The starting design is a 122-residue nanobody that sits on rice germin-like protein 8-14 by two of its loops, CDR2 and CDR3. All structures and binding outcomes here are computed predictions, and none has been measured.

Target: LTQDFCVADLTCSDTPAGYPCKASVGAGDFAYHGLAAAGNTSNLIKAAVTPAFVGQFPGVNGLGISAARLDIAVGGVVPLHTHPAASELLFVTQGTVAAGFITSSSNTVYTRTLYAGDIMVFPQGLLHYQYNAGQSAAVALVAFSGPNPGLQITDYALFANNLPSAIVEKVTFLDDAQVKKLKSVLGGSG

Starting design: AVQLQASGGGFVQPGGSLRLSCAASGFTSGIYATGWFRQAPGKEREFVSYIDFYWGYSYYEDSVKGRFTISRDNSKNTVYLQMNSLRAEDTATYYCAAKTSDSASYSSFQYWGQGTQVTVSS

Here is the predicted structure of the unmutated complex.
Amino acid sequence: LTQDFCVADLTCSDTPAGYPCKASVGAGDFAYHGLAAAGNTSNLIKAAVTPAFVGQFPGVNGLGISAARLDIAVGGVVPLHTHPAASELLFVTQGTVAAGFITSSSNTVYTRTLYAGDIMVFPQGLLHYQYNAGQSAAVALVAFSGPNPGLQITDYALFANNLPSAIVEKVTFLDDAQVKKLKSVLGGSG
Amino acid sequence: AVQLQASGGGFVQPGGSLRLSCAASGFTSGIYATGWFRQAPGKEREFVSYIDFYWGYSYYEDSVKGRFTISRDNSKNTVYLQMNSLRAEDTATYYCAAKTSDSASYSSFQYWGQGTQVTVSS
Repeated sequence: LTQDFCVADLTCSDTPAGYPCKASVGAGDFAYHGLAAAGNTSNLIKAAVTPAFVGQFPGVNGLGISAARLDIAVGGVVPLHTHPAASELLFVTQGTVAAGFITSSSNTVYTRTLYAGDIMVFPQGLLHYQYNAGQSAAVALVAFSGPNPGLQITDYALFANNLPSAIVEKVTFLDDAQVKKLKSVLGGSG
Repeated sequence: AVQLQASGGGFVQPGGSLRLSCAASGFTSGIYATGWFRQAPGKEREFVSYIDFYWGYSYYEDSVKGRFTISRDNSKNTVYLQMNSLRAEDTATYYCAAKTSDSASYSSFQYWGQGTQVTVSS
């Protein structure tokens, strides 16, 4: 940015260079209260990500940061995924989170159990996960090194779209029964 | 052809409830989010709520928070807007809309249904 800020004007079309700036701003454009409430973990993965990306928090537009709140119920998991557009910093505020990432350079696995007050980083683009390793709800604040980190979830990419089962079997070591079972669970076709 | 079918509008007294439905058909690519917009006579169309199908979160304009709830029924490819504690200022034509990208711009909602009228009056 050539100025201190560019609060996104979401009523305008975005451009190849990002979101246009609002003509006038107030103090409220630089604060977001939407992370105060817990996300709904009554779902398949028993976890919820509540974003404070540029779409929910226009004040971060062009600042090189965004945030989210992570809620993981007992037995919940954030499945193996990547953020193509940002590195991630996770700060556990409540409960116990087991997390890890896998390097691209050597396929090395780095894992850690995190307690309230602990932090962990997940380098941009690397496969990683978090799950609740405790006996009570886990909560974390997440910061990203961009306005929208992007998301690709490995299981959804394989089983929650119309990628033909024969192709999934060819590009993995899974048999047809396994692929069709997972497509049934995750809503895929093909 | 891509279609969004909005339904469930009607006439209701203040404090009452309505449930709107938005059924999607004809999409071959994934829908990223489905949302609701409204337009009162003589006013600009305004954002009400959307549900993100990929991150799994729901977002609401401040004036409807706590009164409206957006939800999804994946088995029927349908999104609902439960409107409680309705007020006269909620009177509008309600439109459902969908987007197929993660752009935050409201203009990224490029697929629109026909409106359904909600009238809140004594």

Residues are numbered sequentially along each chain, not by an antibody scheme. CDR2 presents an aromatic face: W55 lies against target V49, F53, H83, P149 and L151, Y54 also meets L151, and Y50, Y57 and Y59 gather around target Q56. CDR3 is more polar, with S103 through R-group-poor neighbours as far as S107 hydrogen-bonding to the target loop that runs from L10 to Y19.

Trial 1 makes the mutations S103V and A104I. S103 hydrogen-bonds to target D14, while A104 rests on target Y19 and bonds to it through the backbone. The variant is predicted to bind far worse than the start. It has no reliable pose, but valine cannot replace the serine's hydrogen bond, and both branched side chains may crowd the loop.

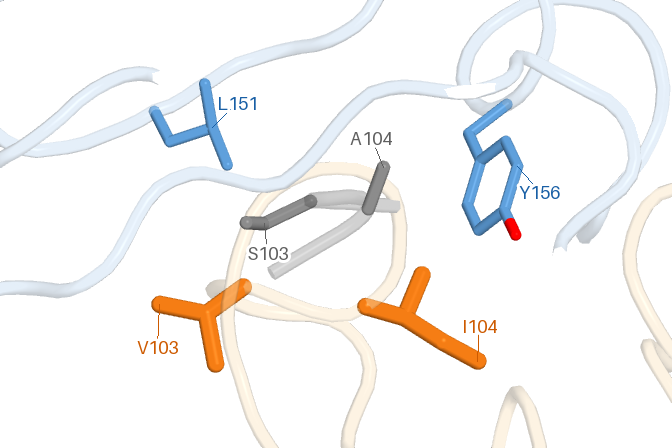
S103V and A104I near target L151 and Y156, with the old binder laid onto the new pose; old side chains are gray, new ones orange and target residues blue. Only one of the repeated predictions is pictured each time, with dashes for its possible hydrogen bonds; only those that persist from model to model count as bonds in the text.

Trial 2 pairs Y54F with Y106S. Y54 touches target L151 and bonds to its backbone; Y106 covers target L10 and T11 and pairs its backbone with that of L10. The predicted loss is large, and the placement becomes uncertain. Either the missing hydroxyl at 54 or the missing ring at 106 could be responsible.

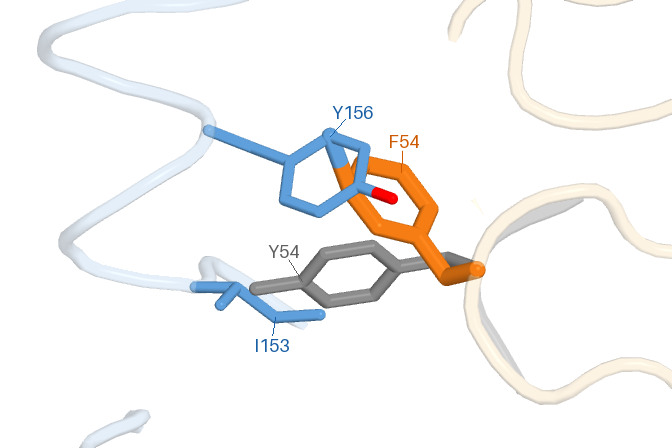
Y54F near target I153 and Y156, with the old binder laid onto the new pose.

In trial 3, W55F alters the residue spanning the largely hydrophobic patch around target F53, and S105R replaces a serine that touches target S13 and bonds to the C12 backbone. The design scores far below the start and cannot be placed with confidence. Phenylalanine may cover too little of the patch, or arginine may not fit so near the target's main chain.

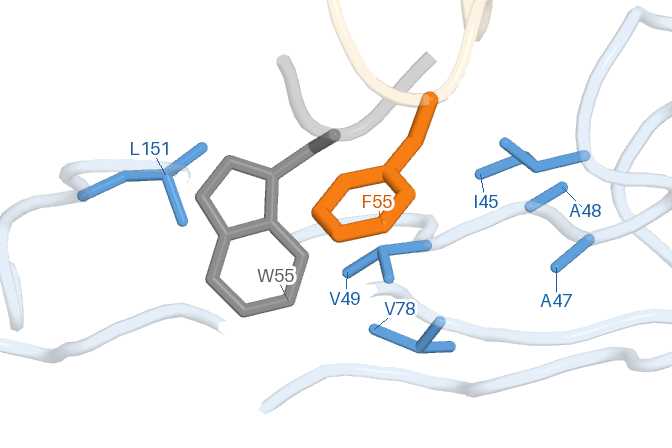
W55F near target I45, V49, V78 and L151, with the old binder laid onto the new pose.

Trial 4 combines A33S, at a CDR1 position with no stable target contact, and S107R, where serine bonds to target S13. It outperforms the start in silico and becomes the running best, carrying both mutations forward. R107 bonds to the backbone of target T11 and lies along C12 and S13, while S33 stays off the interface. Arginine's reach plausibly helps, though its effect is not separated from that of A33S.

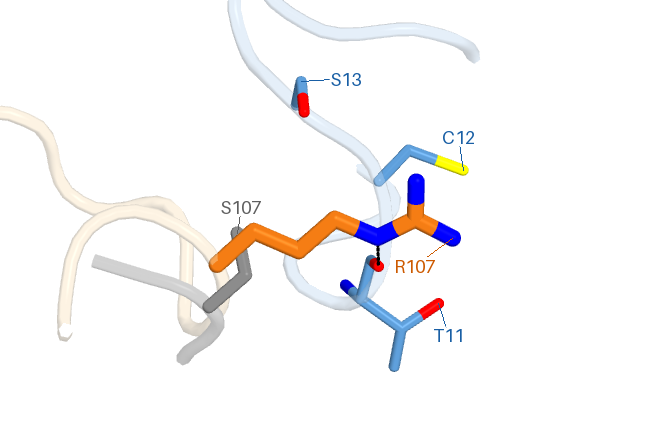
S107R beside target T11, C12 and S13.

Trial 5 introduces Y57L and D102L. Y57 leans on target P51 and Q56, whereas D102 only grazes target N148. Predicted binding is far worse, with no dependable pose. Leucine may be a poor substitute for a flat ring against proline, or for a charged group at a polar edge.

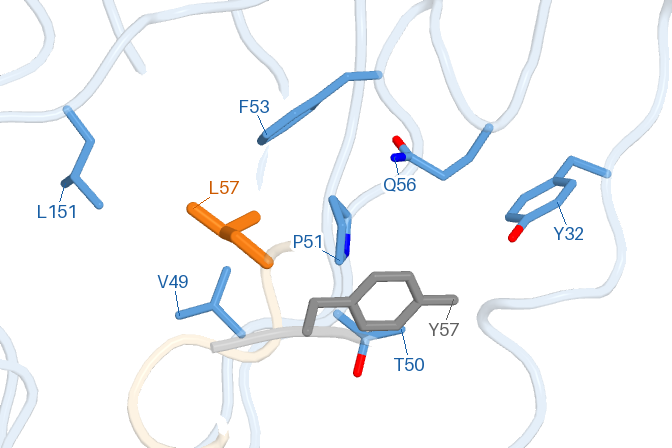
Y57L among target Y32, T50, P51 and Q56.

Trial 6 changes the same tyrosine by Y57F and, by R107Y, the arginine lying along target T11 to S13. The pair underperforms badly in silico. No trustworthy pose shows whether the lost hydroxyl or the rigid ring at 107 matters more.

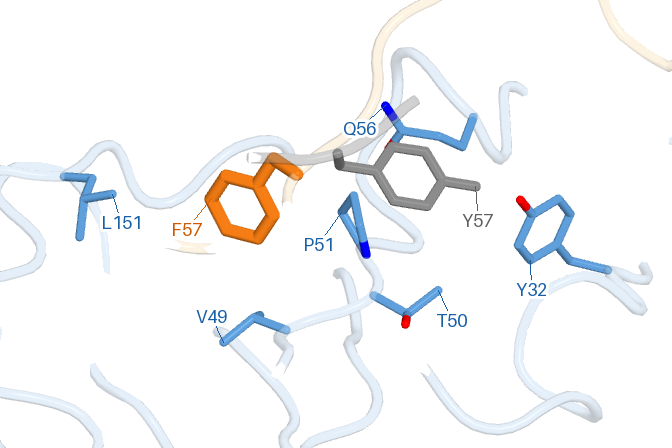
Y57F among target Y32, V49, P51 and Q56.

Trial 7 makes I31L, away from the interface, and R107S, removing the arginine's bond to target T11. It scores about level with the running best, which is retained. S107 bonds to target S13 again, and binder K76 reaches the backbone of target L186, while packing against target Q152 and S13 diminishes. Arginine appears dispensable in this setting.

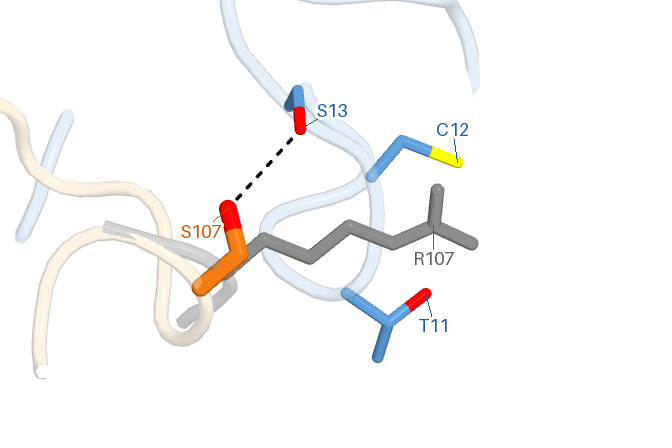
R107S beside target T11, C12 and S13.

In trial 8, S103G removes the hydroxyl that meets target D14, and Y106R replaces the ring over target L10 and T11. A large predicted loss follows, without a credible pose. Both positions have now changed twice in poorly scoring pairs, suggesting that the hydroxyl, the ring or both help anchor CDR3.

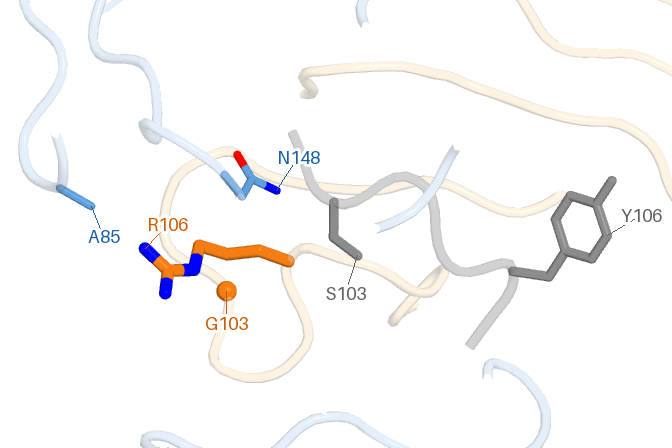
S103G and Y106R near target A85 and N148, with the old binder laid onto the new pose.

Trial 9 applies W55K at the patch around target F53 and D102Q at the slight contact with target N148. The variant scores far below the running best, and its position is unresolved. A likely cost is putting a narrow, charged lysine where a broad indole covered nonpolar surface, although D102Q may contribute.

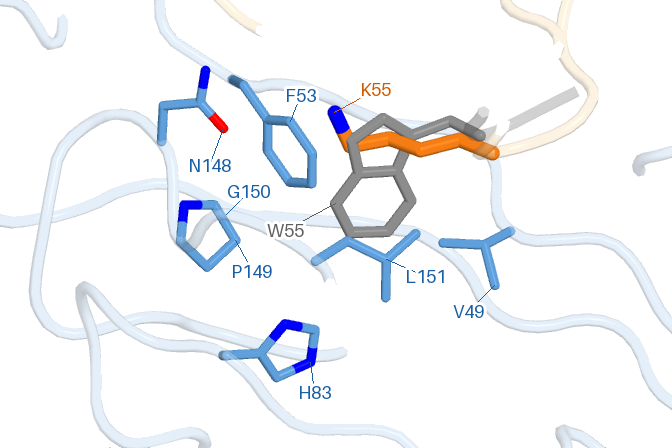
W55K among target V49, F53, H83, P149 and L151.

Trial 10 joins Y54R to R107S, exchanging the tyrosine on target L151 and Q152 and the arginine on target T11 to S13. Predicted binding is essentially unchanged, and neither mutation is kept. R54 merely brushes target L151 and I153, S107 bonds to target S13, and the backbone of binder D102 bonds to target N148. Position 54 seems not to need a ring.

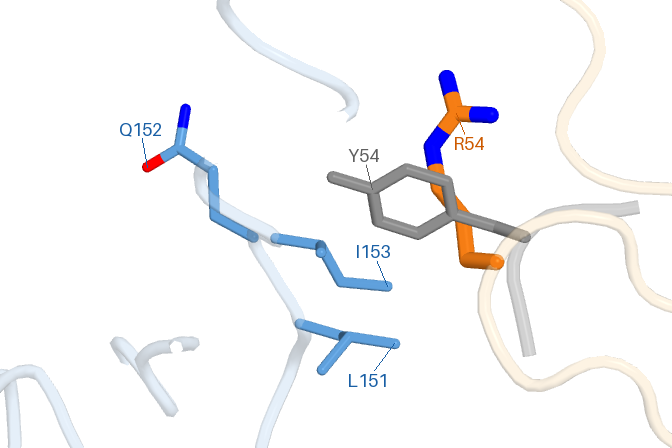
Y54R beside target L151, Q152 and I153.

Trial 11 tests Y54Q at the same L151 contact, with D102H at the fringe of target N148. It roughly ties with the running best in silico and is set aside. Both new residues touch the target only lightly, and binder W55 moves from target F53, H83 and P149 toward I45, V78 and P79. This alternative nonpolar seat may offset what is lost.

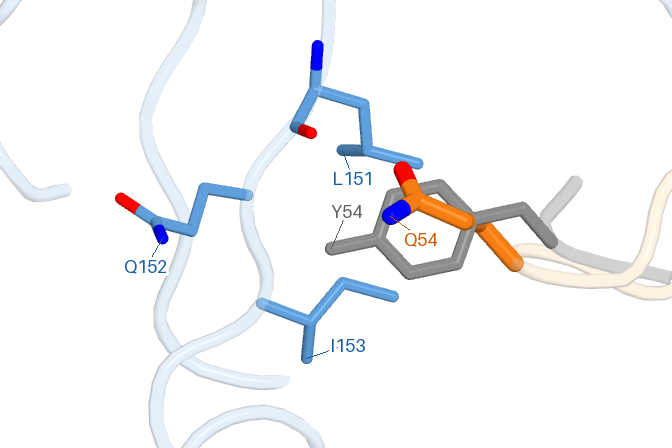
Y54Q beside target L151, Q152 and I153.

Trial 12 makes A104E and S105L, where small residues fit against target Y19 and the C12 backbone. The design is predicted to bind far worse and finds no convincing pose. Together with trials 1 and 3, this suggests that the stretch has little room for larger side chains.

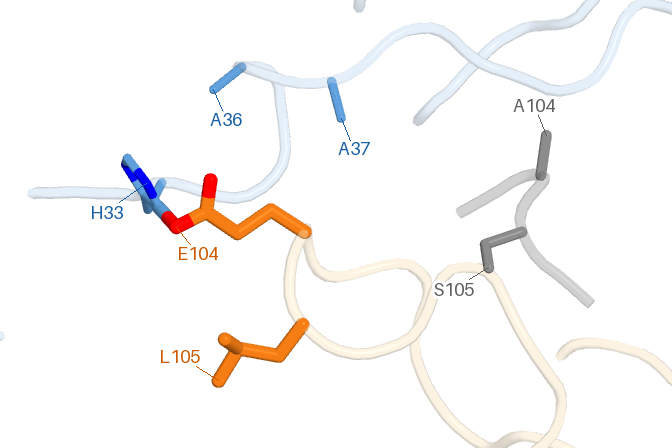
A104E and S105L near target H33, A36 and A37, with the old binder laid onto the new pose.

In trial 13, Y54L replaces the tyrosine on target L151 and Q152, and G56I a glycine with no lasting target contact. The result is a predicted gain, and both mutations enter the running best. L54 keeps the packing on L151 without the hydrogen bond, I56 makes no steady contact, and binder Y57 now bonds to target Y32. The pair may settle CDR2 into a better-fitting shape.

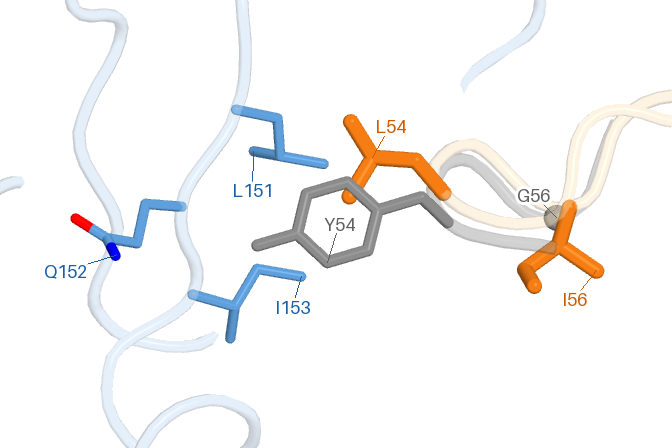
Y54L and G56I near target L151, Q152 and I153.

Trial 14 brings S108A and Q110D to CDR3 positions that have no regular contact with the target. It scores far below the running best. Neither new residue engages the target, yet the pose shifts: binder T28 and S29 meet target A160 to N162, while Y50 loses target Q56 and W55 loses target V49 and F53. The effect is presumably indirect, perhaps through loop shape or the added charge.

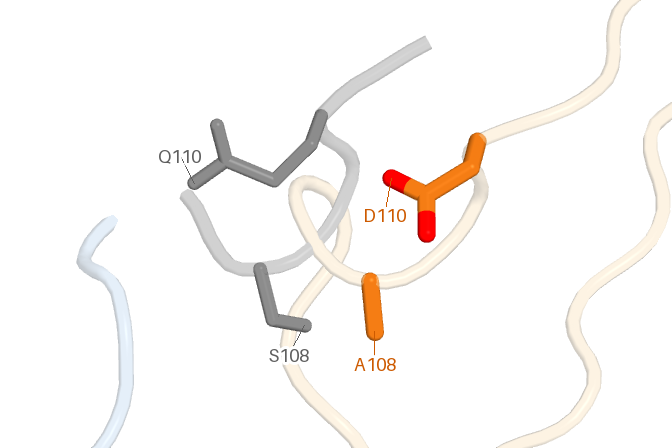
S108A and Q110D, with no target residue close enough to draw.

Trial 15 couples R107S, at the contact with target T11 to S13, to F109Y, which lies off the interface. The predicted loss is large. S107 bonds to target S13 and Y109 remains out of contact. Binder D102 bonds to target N148, but L54 trades target L151 for Y156, W55 leaves target P149 and Y59 leaves target Q56. Changes in CDR3 thus seem able to unseat CDR2.

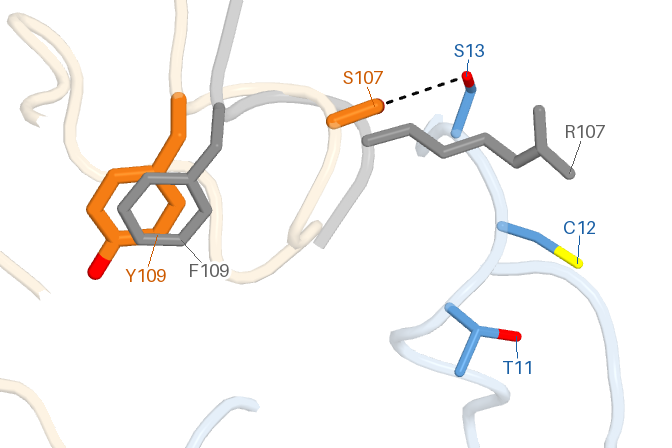
R107S and F109Y with target T11, C12 and S13.

Trial 16 makes Y32R in the binder's CDR1 and S108A in CDR3; neither old residue holds a steady target contact. The variant is predicted to bind better and becomes the running best. The new residues also stay clear of the target, and binder S105 stops packing against target S13, so contacts do not explain the gain. The tolerance of S108A here points tentatively to Q110D as the liability in trial 14.

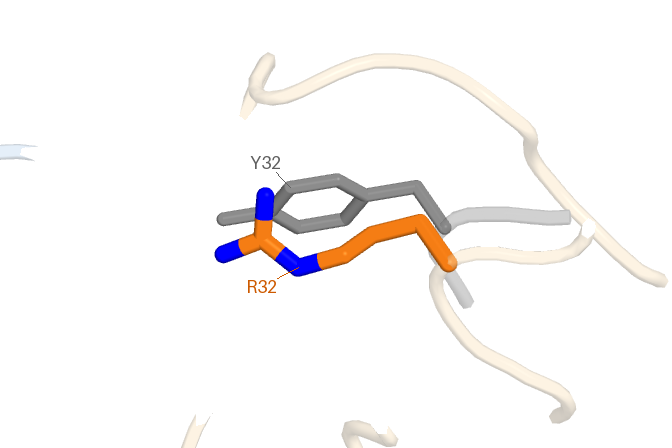
Binder Y32R, with no target residue close enough to draw.

Trial 17 combines L54R, at the contact with target L151, and R107S, along target T11 to S13. It underperforms the running best by a wide margin in silico. R54 touches L151 and bonds to its backbone, S107 bonds to target S13 and the D102 backbone to target N148, but binder Y57 loses target Y32 and Q56. Since the same residues were neutral in trial 10, their cost probably depends on context, perhaps on the seating of Y57.

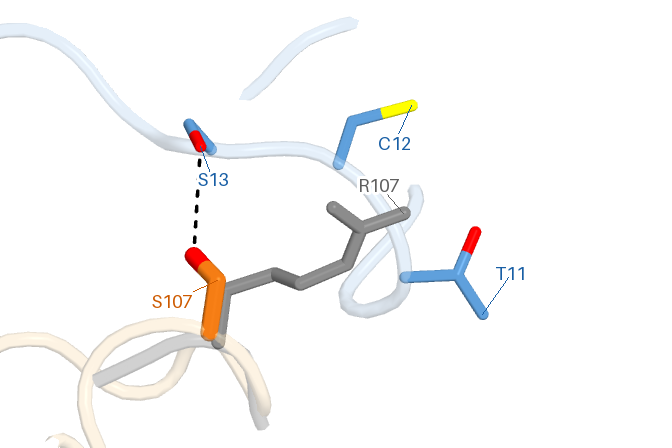
R107S beside target T11, C12 and S13.

The best design overall comes from trial 16. It carries Y32R, A33S, Y54L, G56I, S107R and S108A, has a confidently modelled interface, and is predicted to bind far better than the start.

Final design: AVQLQASGGGFVQPGGSLRLSCAASGFTSGIRSTGWFRQAPGKEREFVSYIDFLWIYSYYEDSVKGRFTISRDNSKNTVYLQMNSLRAEDTATYYCAAKTSDSASYRAFQYWGQGTQVTVSS

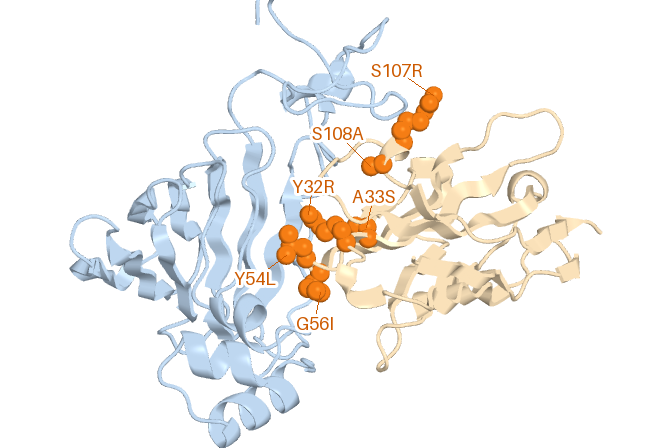
The final complex, with the target pale blue, the binder pale orange and side chains that differ from the start as orange spheres.

The predictions favor a binder that holds two chemically different surfaces at once, though paired mutations leave each residue's share an inference. In CDR2 they favor tryptophan at 55 on the hydrophobic patch, tyrosines at 50, 57 and 59 around target Q56, and the Y57 hydroxyl within reach of target Y32. Position 54 is more permissive, with leucine against target L151 doing best in the company of I56.

In CDR3 they favor a close fit to the target loop: serine at 103 for target D14, alanine at 104 for Y19, serine at 105 for the L10 and C12 backbone, and tyrosine at 106 over L10 and T11. Arginine at 107 suits target T11 to S13, with serine an equal only in some settings. The changes to avoid are added bulk at 103 to 105, smaller or charged replacements for W55, and loss of the tyrosines at 57 and 106. Positions outside the interface also deserve care, since mutations there accompany both predicted gains and large predicted losses.